# Reading the interface of a nanobody against a cell wall-binding protein

The target is a cell wall-binding protein from Enterobacterales, possibly a single domain of it.

Target sequence: MKSYSILTVILTTFLLTACNSEPSEKDIYSALSKWMGSQLTSVNKVDCTKESDKSYKCNVVMDISGSKQAASIKILKTDDGWQFVGN

Starting nanobody, numbered sequentially rather than by an antibody scheme: EVQLVESGGGLVQPGRSLTLSCAASGFTVSYKPMGWYRQAPGKQRELVAAIGYGATMYADSVKGRFTISRDNAKNSIYLQMNSLRPEDTALYYCALISIYNLITGSEEGNYWGQGTQVTVSS

Structure prediction before any mutation:
């Protein structure tokens, strides 16, 4: 039994899991930019915790006009993508 | 100096509609987080609707009935309130929302208008 056959199965499983996983850092940036526009220059994702089927609570560090700010945000998966829906 | 002036409140029967207006001065409303809050007698002030750069947000109690909008040419925001209920009775405030307050739920650092009274009664 060859080792790369096992690796191929694991890789396929990871890809499927990643497609259904928590919001990425890019997803969080996009959601917050709908509220802050160009004042939001970057976001670092620290972690996310699932709260419901489509809802996550994420700890992030935002760069807002050159000032770094830590925050906990709630983000929801909708048909229009990830949406910031409060704290 | 930032100023927000609300108008359009009044006494209406249940099931009727009102449009609230908020004229801003001292800043441009374009791409700023703004919103409508309300405070009923004996209750804490609550966010009703907010509008950001490219998104809107509504309290669960008003979803499907209220619509927030922005008119950059008039430097104003609006709240269209349909299917009004007695529980919508409150003093309604326009706010320029500090970006941090949208995230934290705090009201510290917001700019406020004087408010406009909406009364929904038979």
């Amino acid at each position: 039994m060859k080792s790369y056959s096992i690796l191929t199965v694991i890789l396929t499983t990871f890809l499927l899991t990643a497609c259904n996983s928590e919001p990425s850092e890019k997803d969080i940036y996009s959601a917050l930019s709908k509220w802050m526009g160009s004042q939001l220059t970057s976001v670092n994702k620290v972690d996310c915790t699932k709260e419901s089927d489509k809802s996550y609570k994420c700890n992030v560090v935002m760069d807002i006009s050159g000032s770094k700010q830590a925050a906990s945000i709630k983000i929801l998966k909708t048909d229009d993508g990830w949406q910031f829906v409060g704290n | 100096e930032v100023q927000l002036v609300e108008s359009g409140g009044g006494l209406v029967q249940p099931g009727r509609s009102l449009t609230l207006s908020c004229a801003a001065s001292g800043f441009t409303v374009s791409y700023k987080p703004m919103g409508w809050y309300r405070q009923a007698p004996g209750k804490q002030r609550e966010l009703v609707a907010a509008i950001g750069y490219g998104a809107t947000m509504y309290a669960d109690s008003v979803k499907g009935r209220f619509t927030i909008s922005r008119d950059n040419a008039k430097n104003s925001i609006y709240l269209q309130m349909n299917s009004l209920r007695p529980e919508d009775t409150a003093l309604y405030y326009c706010a320029l929302i500090s970006i941090y307050n949208l995230i934290t739920g705090s009201e510290e650092g917001n700019y406020w208008g004087q408010g406009t009274q909406v009364t929904v009664s038979s």

Every structure and every effect on binding described here is computed, not measured in an experiment.

## CDR3 beside the target's Ile64 and Gln69

The first step, p.Tyr100Ile in the binder's CDR3, is predicted to be harmless but no help. Tyr100 lies against the target's Ile64 and Gln69, whereas the smaller isoleucine reaches only Gln69. Giving up Ile64 at no apparent cost suggests that the aromatic ring contributes little here. The starting sequence remains the working design, on which each edit is made and against which it is judged.

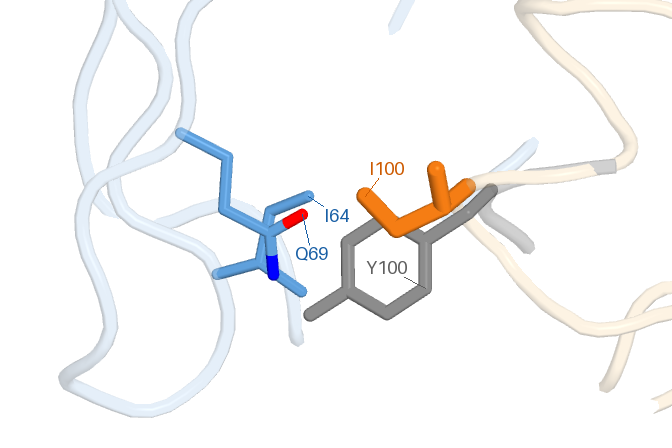
The p.Tyr100Ile edit, with the old side chain in gray, the new one in orange and the target's Ile64 and Gln69 in blue. Only one of the repeated predictions is pictured each time, with dashes for its possible hydrogen bonds; only those that persist from model to model count as bonds in the text.

## Around the target's Trp35

In CDR1, p.Pro33Ile is computed to be favorable. Proline only grazes the target's Trp35, a helix residue, while isoleucine packs against it, plausibly because a branched hydrocarbon covers the broad indole ring better. Elsewhere, binder Tyr53 gains contact with target Met36 and binder Ile103 with target Ile73, while binder Ile99 and Tyr100 let go of target Ile64 and Gln69, respectively. Ile33 joins the working design.

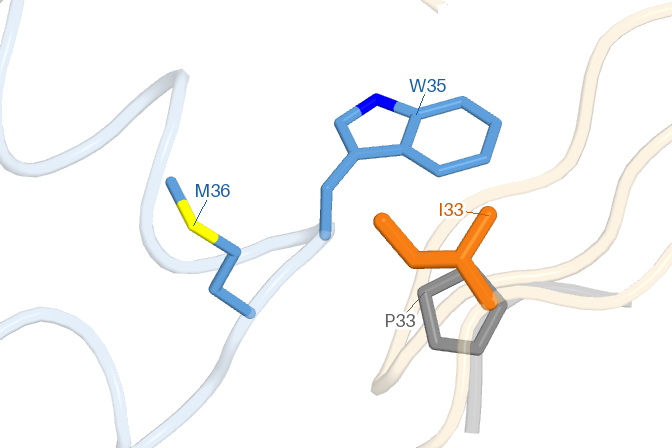
The p.Pro33Ile edit beside the target's Trp35 and Met36.

Next comes p.Gly52Pro in CDR2, which ranks far worse. Gly52 sits at the very edge of contact with the target's Lys34 and Trp35. The variant cannot be placed reliably on the target, so there are no new contacts to read. Proline adds bulk and restricts the backbone, and either could disturb a loop that hydrogen-bonds to the target through its main chain. Glycine stays.

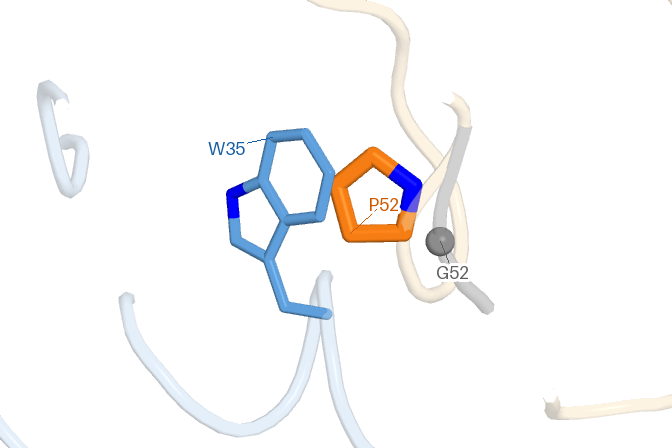
The p.Gly52Pro edit laid onto the earlier design's pose, near the target's Trp35.

The CDR3 edit p.Leu102Ser is predicted to be harmful. Leucine touches both Trp35 and Phe84 of the target; serine keeps Trp35 and hydrogen-bonds to it, but falls short of Phe84. Neighboring CDR3 contacts rearrange, and binder Tyr53 loses its backbone hydrogen bond to target Lys34 and its packing against Trp35. A polar bond seems a poor substitute for a nonpolar side chain spanning these aromatic rings, and Leu102 is retained.

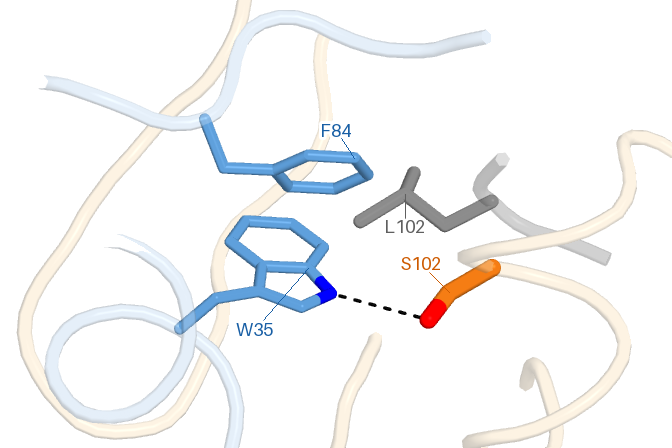
The p.Leu102Ser edit with the target's Trp35 and Phe84.

At the start of CDR2, p.Ala50Tyr is far inferior by the score. Alanine's methyl group rests against the target's Trp35, and with tyrosine the model finds no trustworthy arrangement of the complex. The likely reason is that a phenol ring cannot fit where a methyl already meets the target. The working design keeps Ala50.

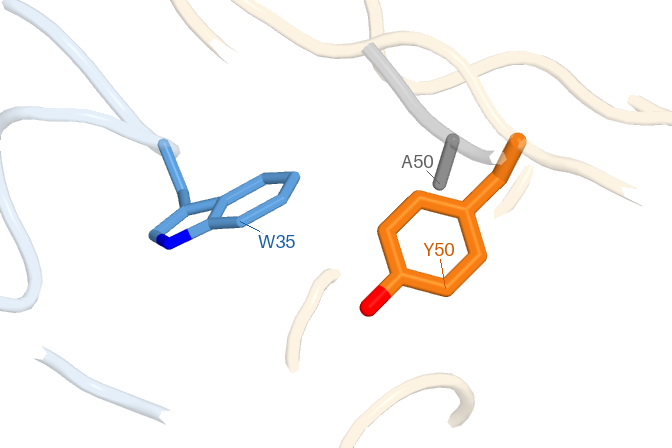
The p.Ala50Tyr edit next to the target's Trp35.

## The strands around the target's Phe84

The next step, p.Ile103Leu in CDR3, ranks worse. Isoleucine contacts the target's Met62, Ile73 and Phe84, and its backbone hydrogen-bonds to target Asn87. Leucine holds on to Met62 and Phe84 alone, and binder Tyr53 also parts from target Met36. Because the two side chains are equal in size and similarly hydrophobic, the position of the branch probably matters. Ile103 stays.

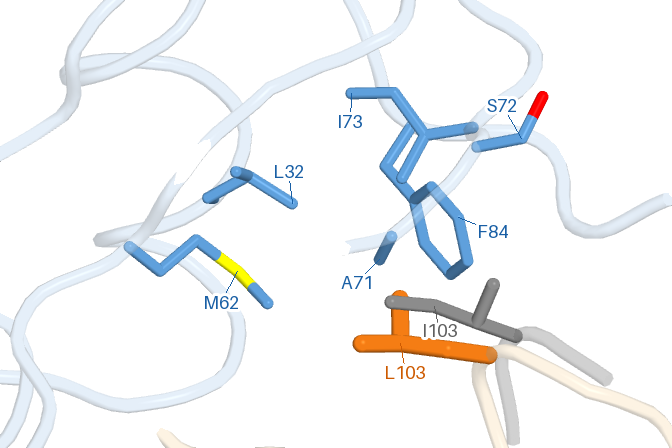
The p.Ile103Leu edit among target residues including Met62, Ile73 and Phe84.

Back in CDR2, p.Met57Ile is computed to be unfavorable and is set aside. Methionine stretches from the target's Trp35 to the strand residues Phe84, Val85 and Gly86, of which isoleucine keeps only Trp35 and Val85. Binder Ile99 picks up Phe84, while binder Tyr53 loses target Met36. A long, flexible chain appears better suited to bridging helix and strand than a short, branched one.

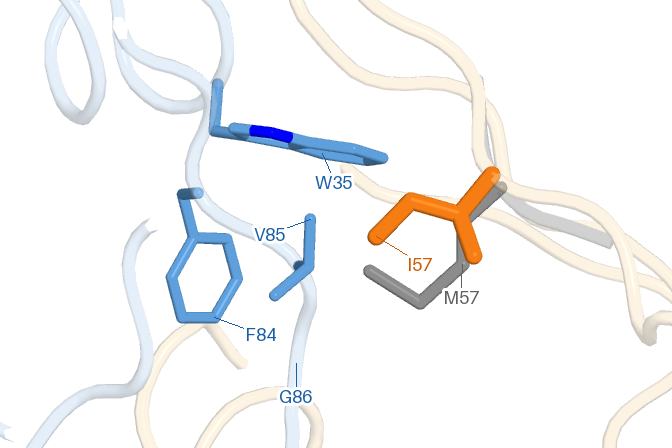
The p.Met57Ile edit with the target's Trp35, Phe84, Val85 and Gly86.

With p.Leu102Gly in CDR3, the design ranks far worse. The side chain that lay against target Trp35 and Phe84 is gone, and no dependable pose emerges. Glycine may also loosen the loop. Together with the serine result, this points to a need for nonpolar bulk, and leucine remains.

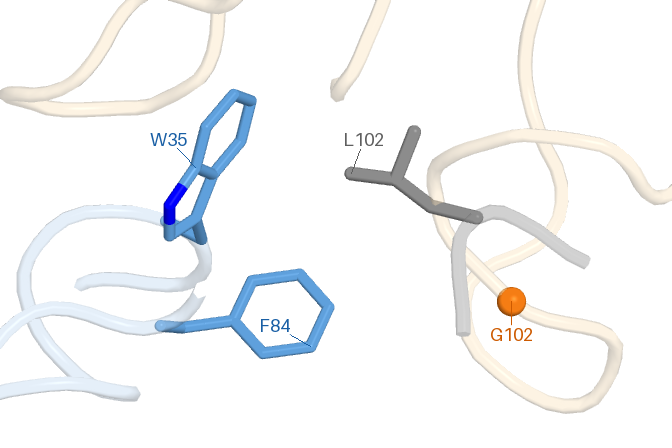
The p.Leu102Gly edit superimposed on the earlier design's pose, with the target's Trp35 and Phe84.

## CDR1 and CDR2 along the target's Lys34 to Gln39

The CDR1 edit p.Tyr31Asp is predicted to be helpful. Tyrosine merely brushes Gln39 in a target loop, whereas Asp31 hydrogen-bonds to it through the binder's backbone. Since the bond does not use the carboxylate, the benefit may come from letting the main chain settle into place rather than from the new charge. Binder Tyr53 stops packing against target Trp35 and Met36, an apparently affordable loss. Asp31 is carried forward alongside Ile33.

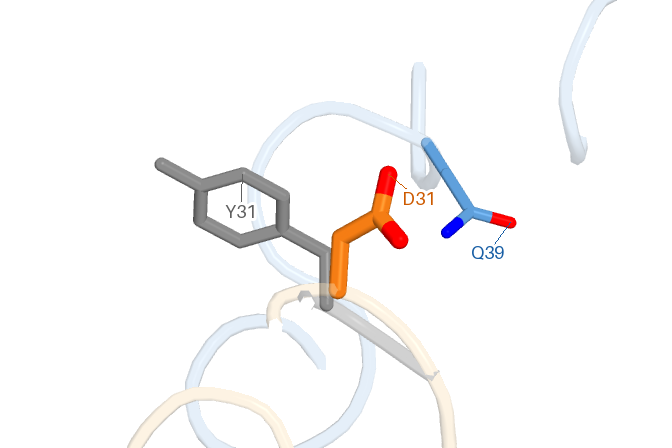
The p.Tyr31Asp edit beside the target's Gln39.

In CDR2, p.Ala55Val is computed to be strongly unfavorable. Both residues lie against the target's Lys34 and Trp35, but valine lacks alanine's main-chain hydrogen bond with Lys34. Branching so near the backbone may crowd this close approach to the helix. A new hydrogen bond from binder Tyr100 to target Gln69 does not rescue the variant, which is dropped.

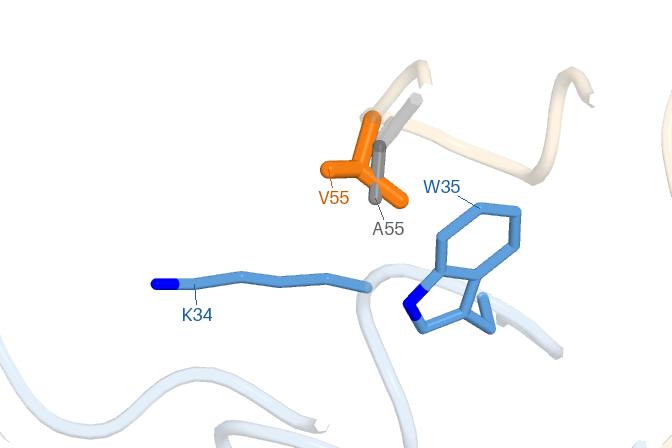
The p.Ala55Val edit with the target's Lys34 and Trp35.

At the same position, p.Ala55Gln is inferior by the score. Glutamine preserves alanine's backbone bond and packing, adds a hydrogen bond to target Trp35 and reaches target Gln83. The contacts therefore do not explain the result, although confining a long polar side chain could cost more than it returns. Alanine stays.

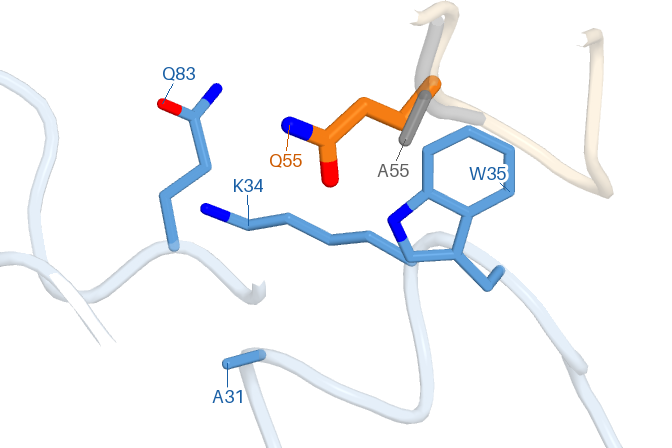
The p.Ala55Gln edit amid the target's Ala31, Lys34, Trp35 and Gln83.

The following step, p.Ile33Pro, restores the starting residue in CDR1 and ranks far worse. Packing against the target's Trp35 dwindles to a glancing touch, with no other change in contacts. This supports the inference that Ile33 earns its place through direct contact with the tryptophan, and the working design keeps it.

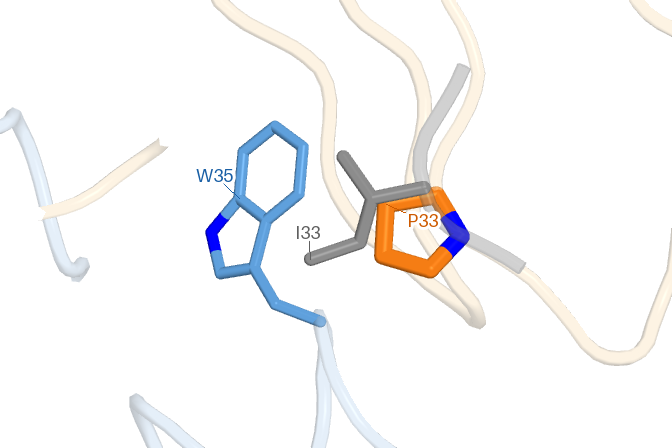
The p.Ile33Pro edit next to the target's Trp35.

In CDR2 again, p.Ala55Leu is predicted to be harmful and is not adopted. Leucine still meets target Lys34 and Trp35, but its backbone bond to Lys34 is lost and the binder shifts. Binder Asp31 and Tyr53 lose their bonds to target Gln39 and Lys34, and binder Ala50 leaves Trp35, while CDR3 gains contacts with target Leu32, Trp35 and Gln69. Valine, glutamine and leucine all trail alanine, suggesting limited room, though the contacts do not show why valine fares worst.

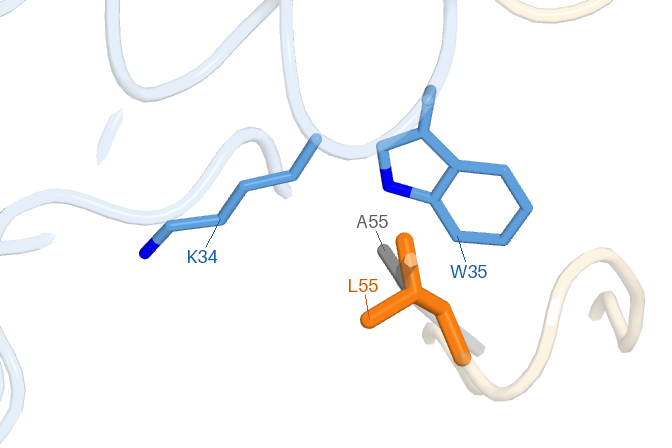
The p.Ala55Leu edit beside the target's Lys34 and Trp35.

Nearby, p.Gly52Ser is computed to be highly unfavorable. Unlike glycine, serine packs against target Trp35 and hydrogen-bonds to the backbone of Lys34. However, binder Tyr53 loses its main-chain bonds with both residues, and binder Asp31 loses its bond to target Gln39. Considering proline as well, the loop seems to fit best with no side chain here, so Gly52 remains.

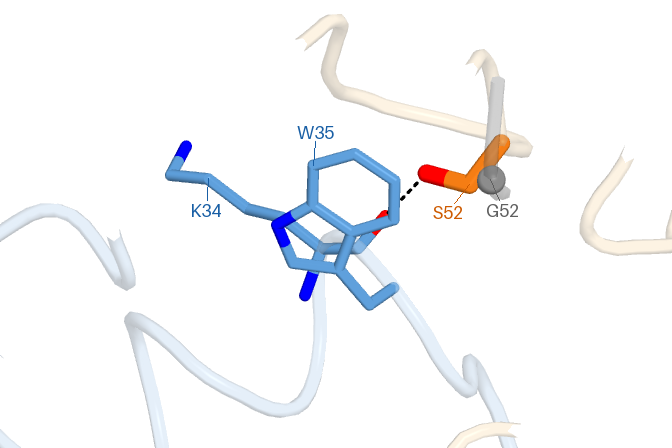
The p.Gly52Ser edit with the target's Lys34 and Trp35.

## CDR3 positions 99 and 100

The edit p.Tyr100Thr ranks about level with the working design. Threonine trades the ring's packing against target Ile64 and Gln69 for a hydrogen bond to Gln69. The exchange appears even, and the edit is not carried forward.

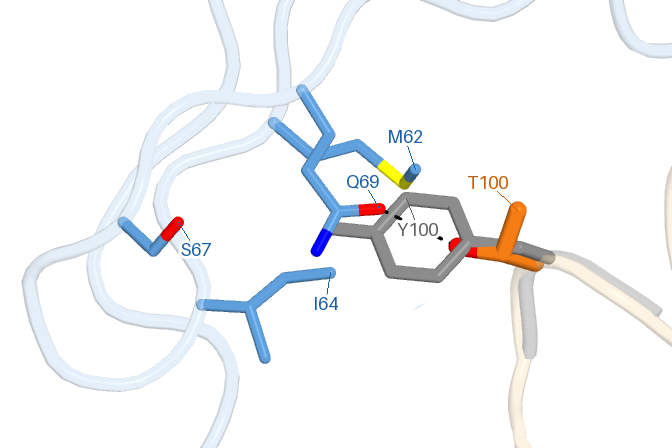
The p.Tyr100Thr edit near the target's Met62, Ile64, Ser67 and Gln69.

Another step at this position, p.Tyr100His, is computed to be neutral. The smaller, more polar ring leaves target Ile64 and scarcely reaches Gln69. As with isoleucine and threonine, tyrosine's contacts look dispensable, but without a gain the working design is unchanged.

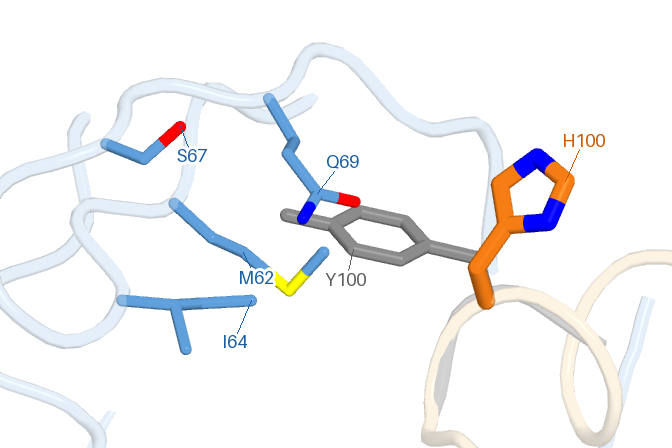
The p.Tyr100His edit with the target's Met62, Ile64, Ser67 and Gln69.

Then p.Tyr100Met is superior by the score. Methionine leaves target Ile64 and Gln69 and settles against Ala71, a strand residue that the other side chains tried here do not pack against. Its flexible, unbranched chain may be what gives access to this small nonpolar spot. Binder Ile99 also gains target Phe84, while binder Ile103 loses target Met62. Met100 enters the working design.

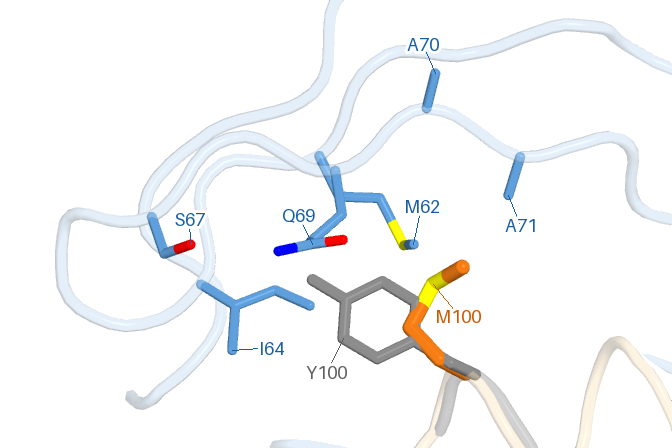
The p.Tyr100Met edit among target residues including Ile64, Gln69 and Ala71.

Next door, p.Ile99Tyr is predicted to be very harmful. Isoleucine contacts the target's Met36 and Phe84; tyrosine keeps Met36 but exchanges Phe84 for Gln39 and Ile64. Binder Ile103 gains target Met36 and Met62, yet the wider contact does not compensate. A compact aliphatic residue perhaps fits beside Phe84 better than a large ring with a polar tip can. Ile99 is retained.

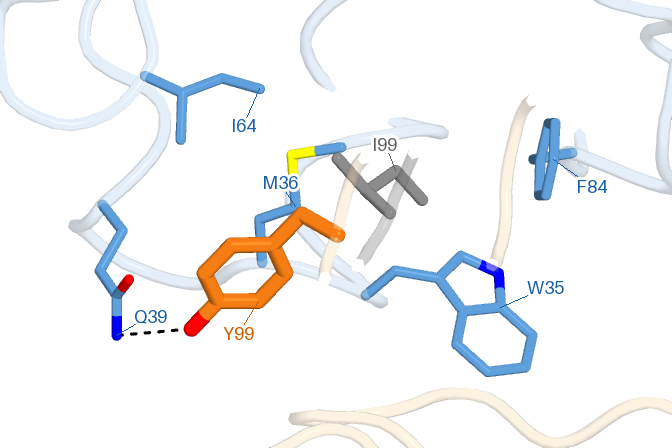
The p.Ile99Tyr edit with the target's Trp35, Met36, Gln39, Ile64 and Phe84.

## The interface as a whole

The best design of the series carries p.Tyr31Asp, p.Pro33Ile and p.Tyr100Met. It ranks far better than the start, and its interface is predicted with moderate confidence.

Final sequence: EVQLVESGGGLVQPGRSLTLSCAASGFTVSDKIMGWYRQAPGKQRELVAAIGYGATMYADSVKGRFTISRDNAKNSIYLQMNSLRPEDTALYYCALISIMNLITGSEEGNYWGQGTQVTVSS

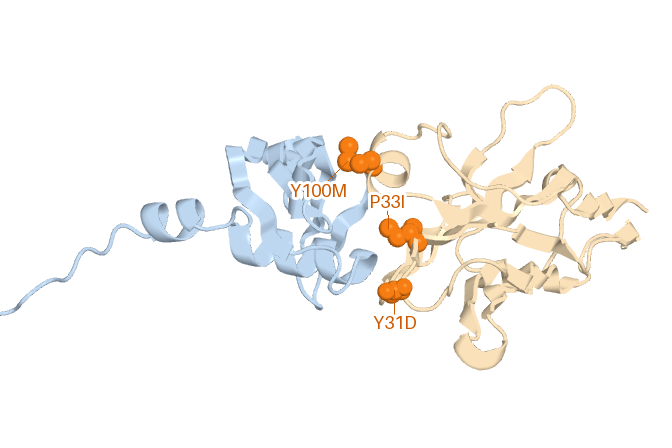
The whole final complex, with the target in pale blue, the binder in pale orange and the side chains that differ from the start as orange spheres.

The predictions favor a binder that covers the target's Trp35 and Phe84 with well-fitted nonpolar side chains. Binder Ile33 lies against Trp35, Met57 and Leu102 span both rings, and Ile99 and Ile103 link Phe84 to the surrounding hydrophobic surface. Shape seems to count, since even isoleucine at 57 or leucine at 103 ranks worse.

They also favor small CDR2 residues, namely Ala50, Gly52 and Ala55, which probably let the backbone of binder residues 53 to 55 hydrogen-bond to the target's helix at Lys34. At binder position 31, aspartate is preferred to tyrosine and comes with a backbone bond to target Gln39. Position 100 tolerates varied chemistry, with methionine against target Ala71 ranking best.

The changes predicted to weaken binding are added bulk at binder positions 50, 52 and 55, proline at 33, serine or glycine at 102, and tyrosine at 99. An extra side-chain hydrogen bond is no assurance of a computed gain, especially when it displaces backbone bonds or nonpolar packing.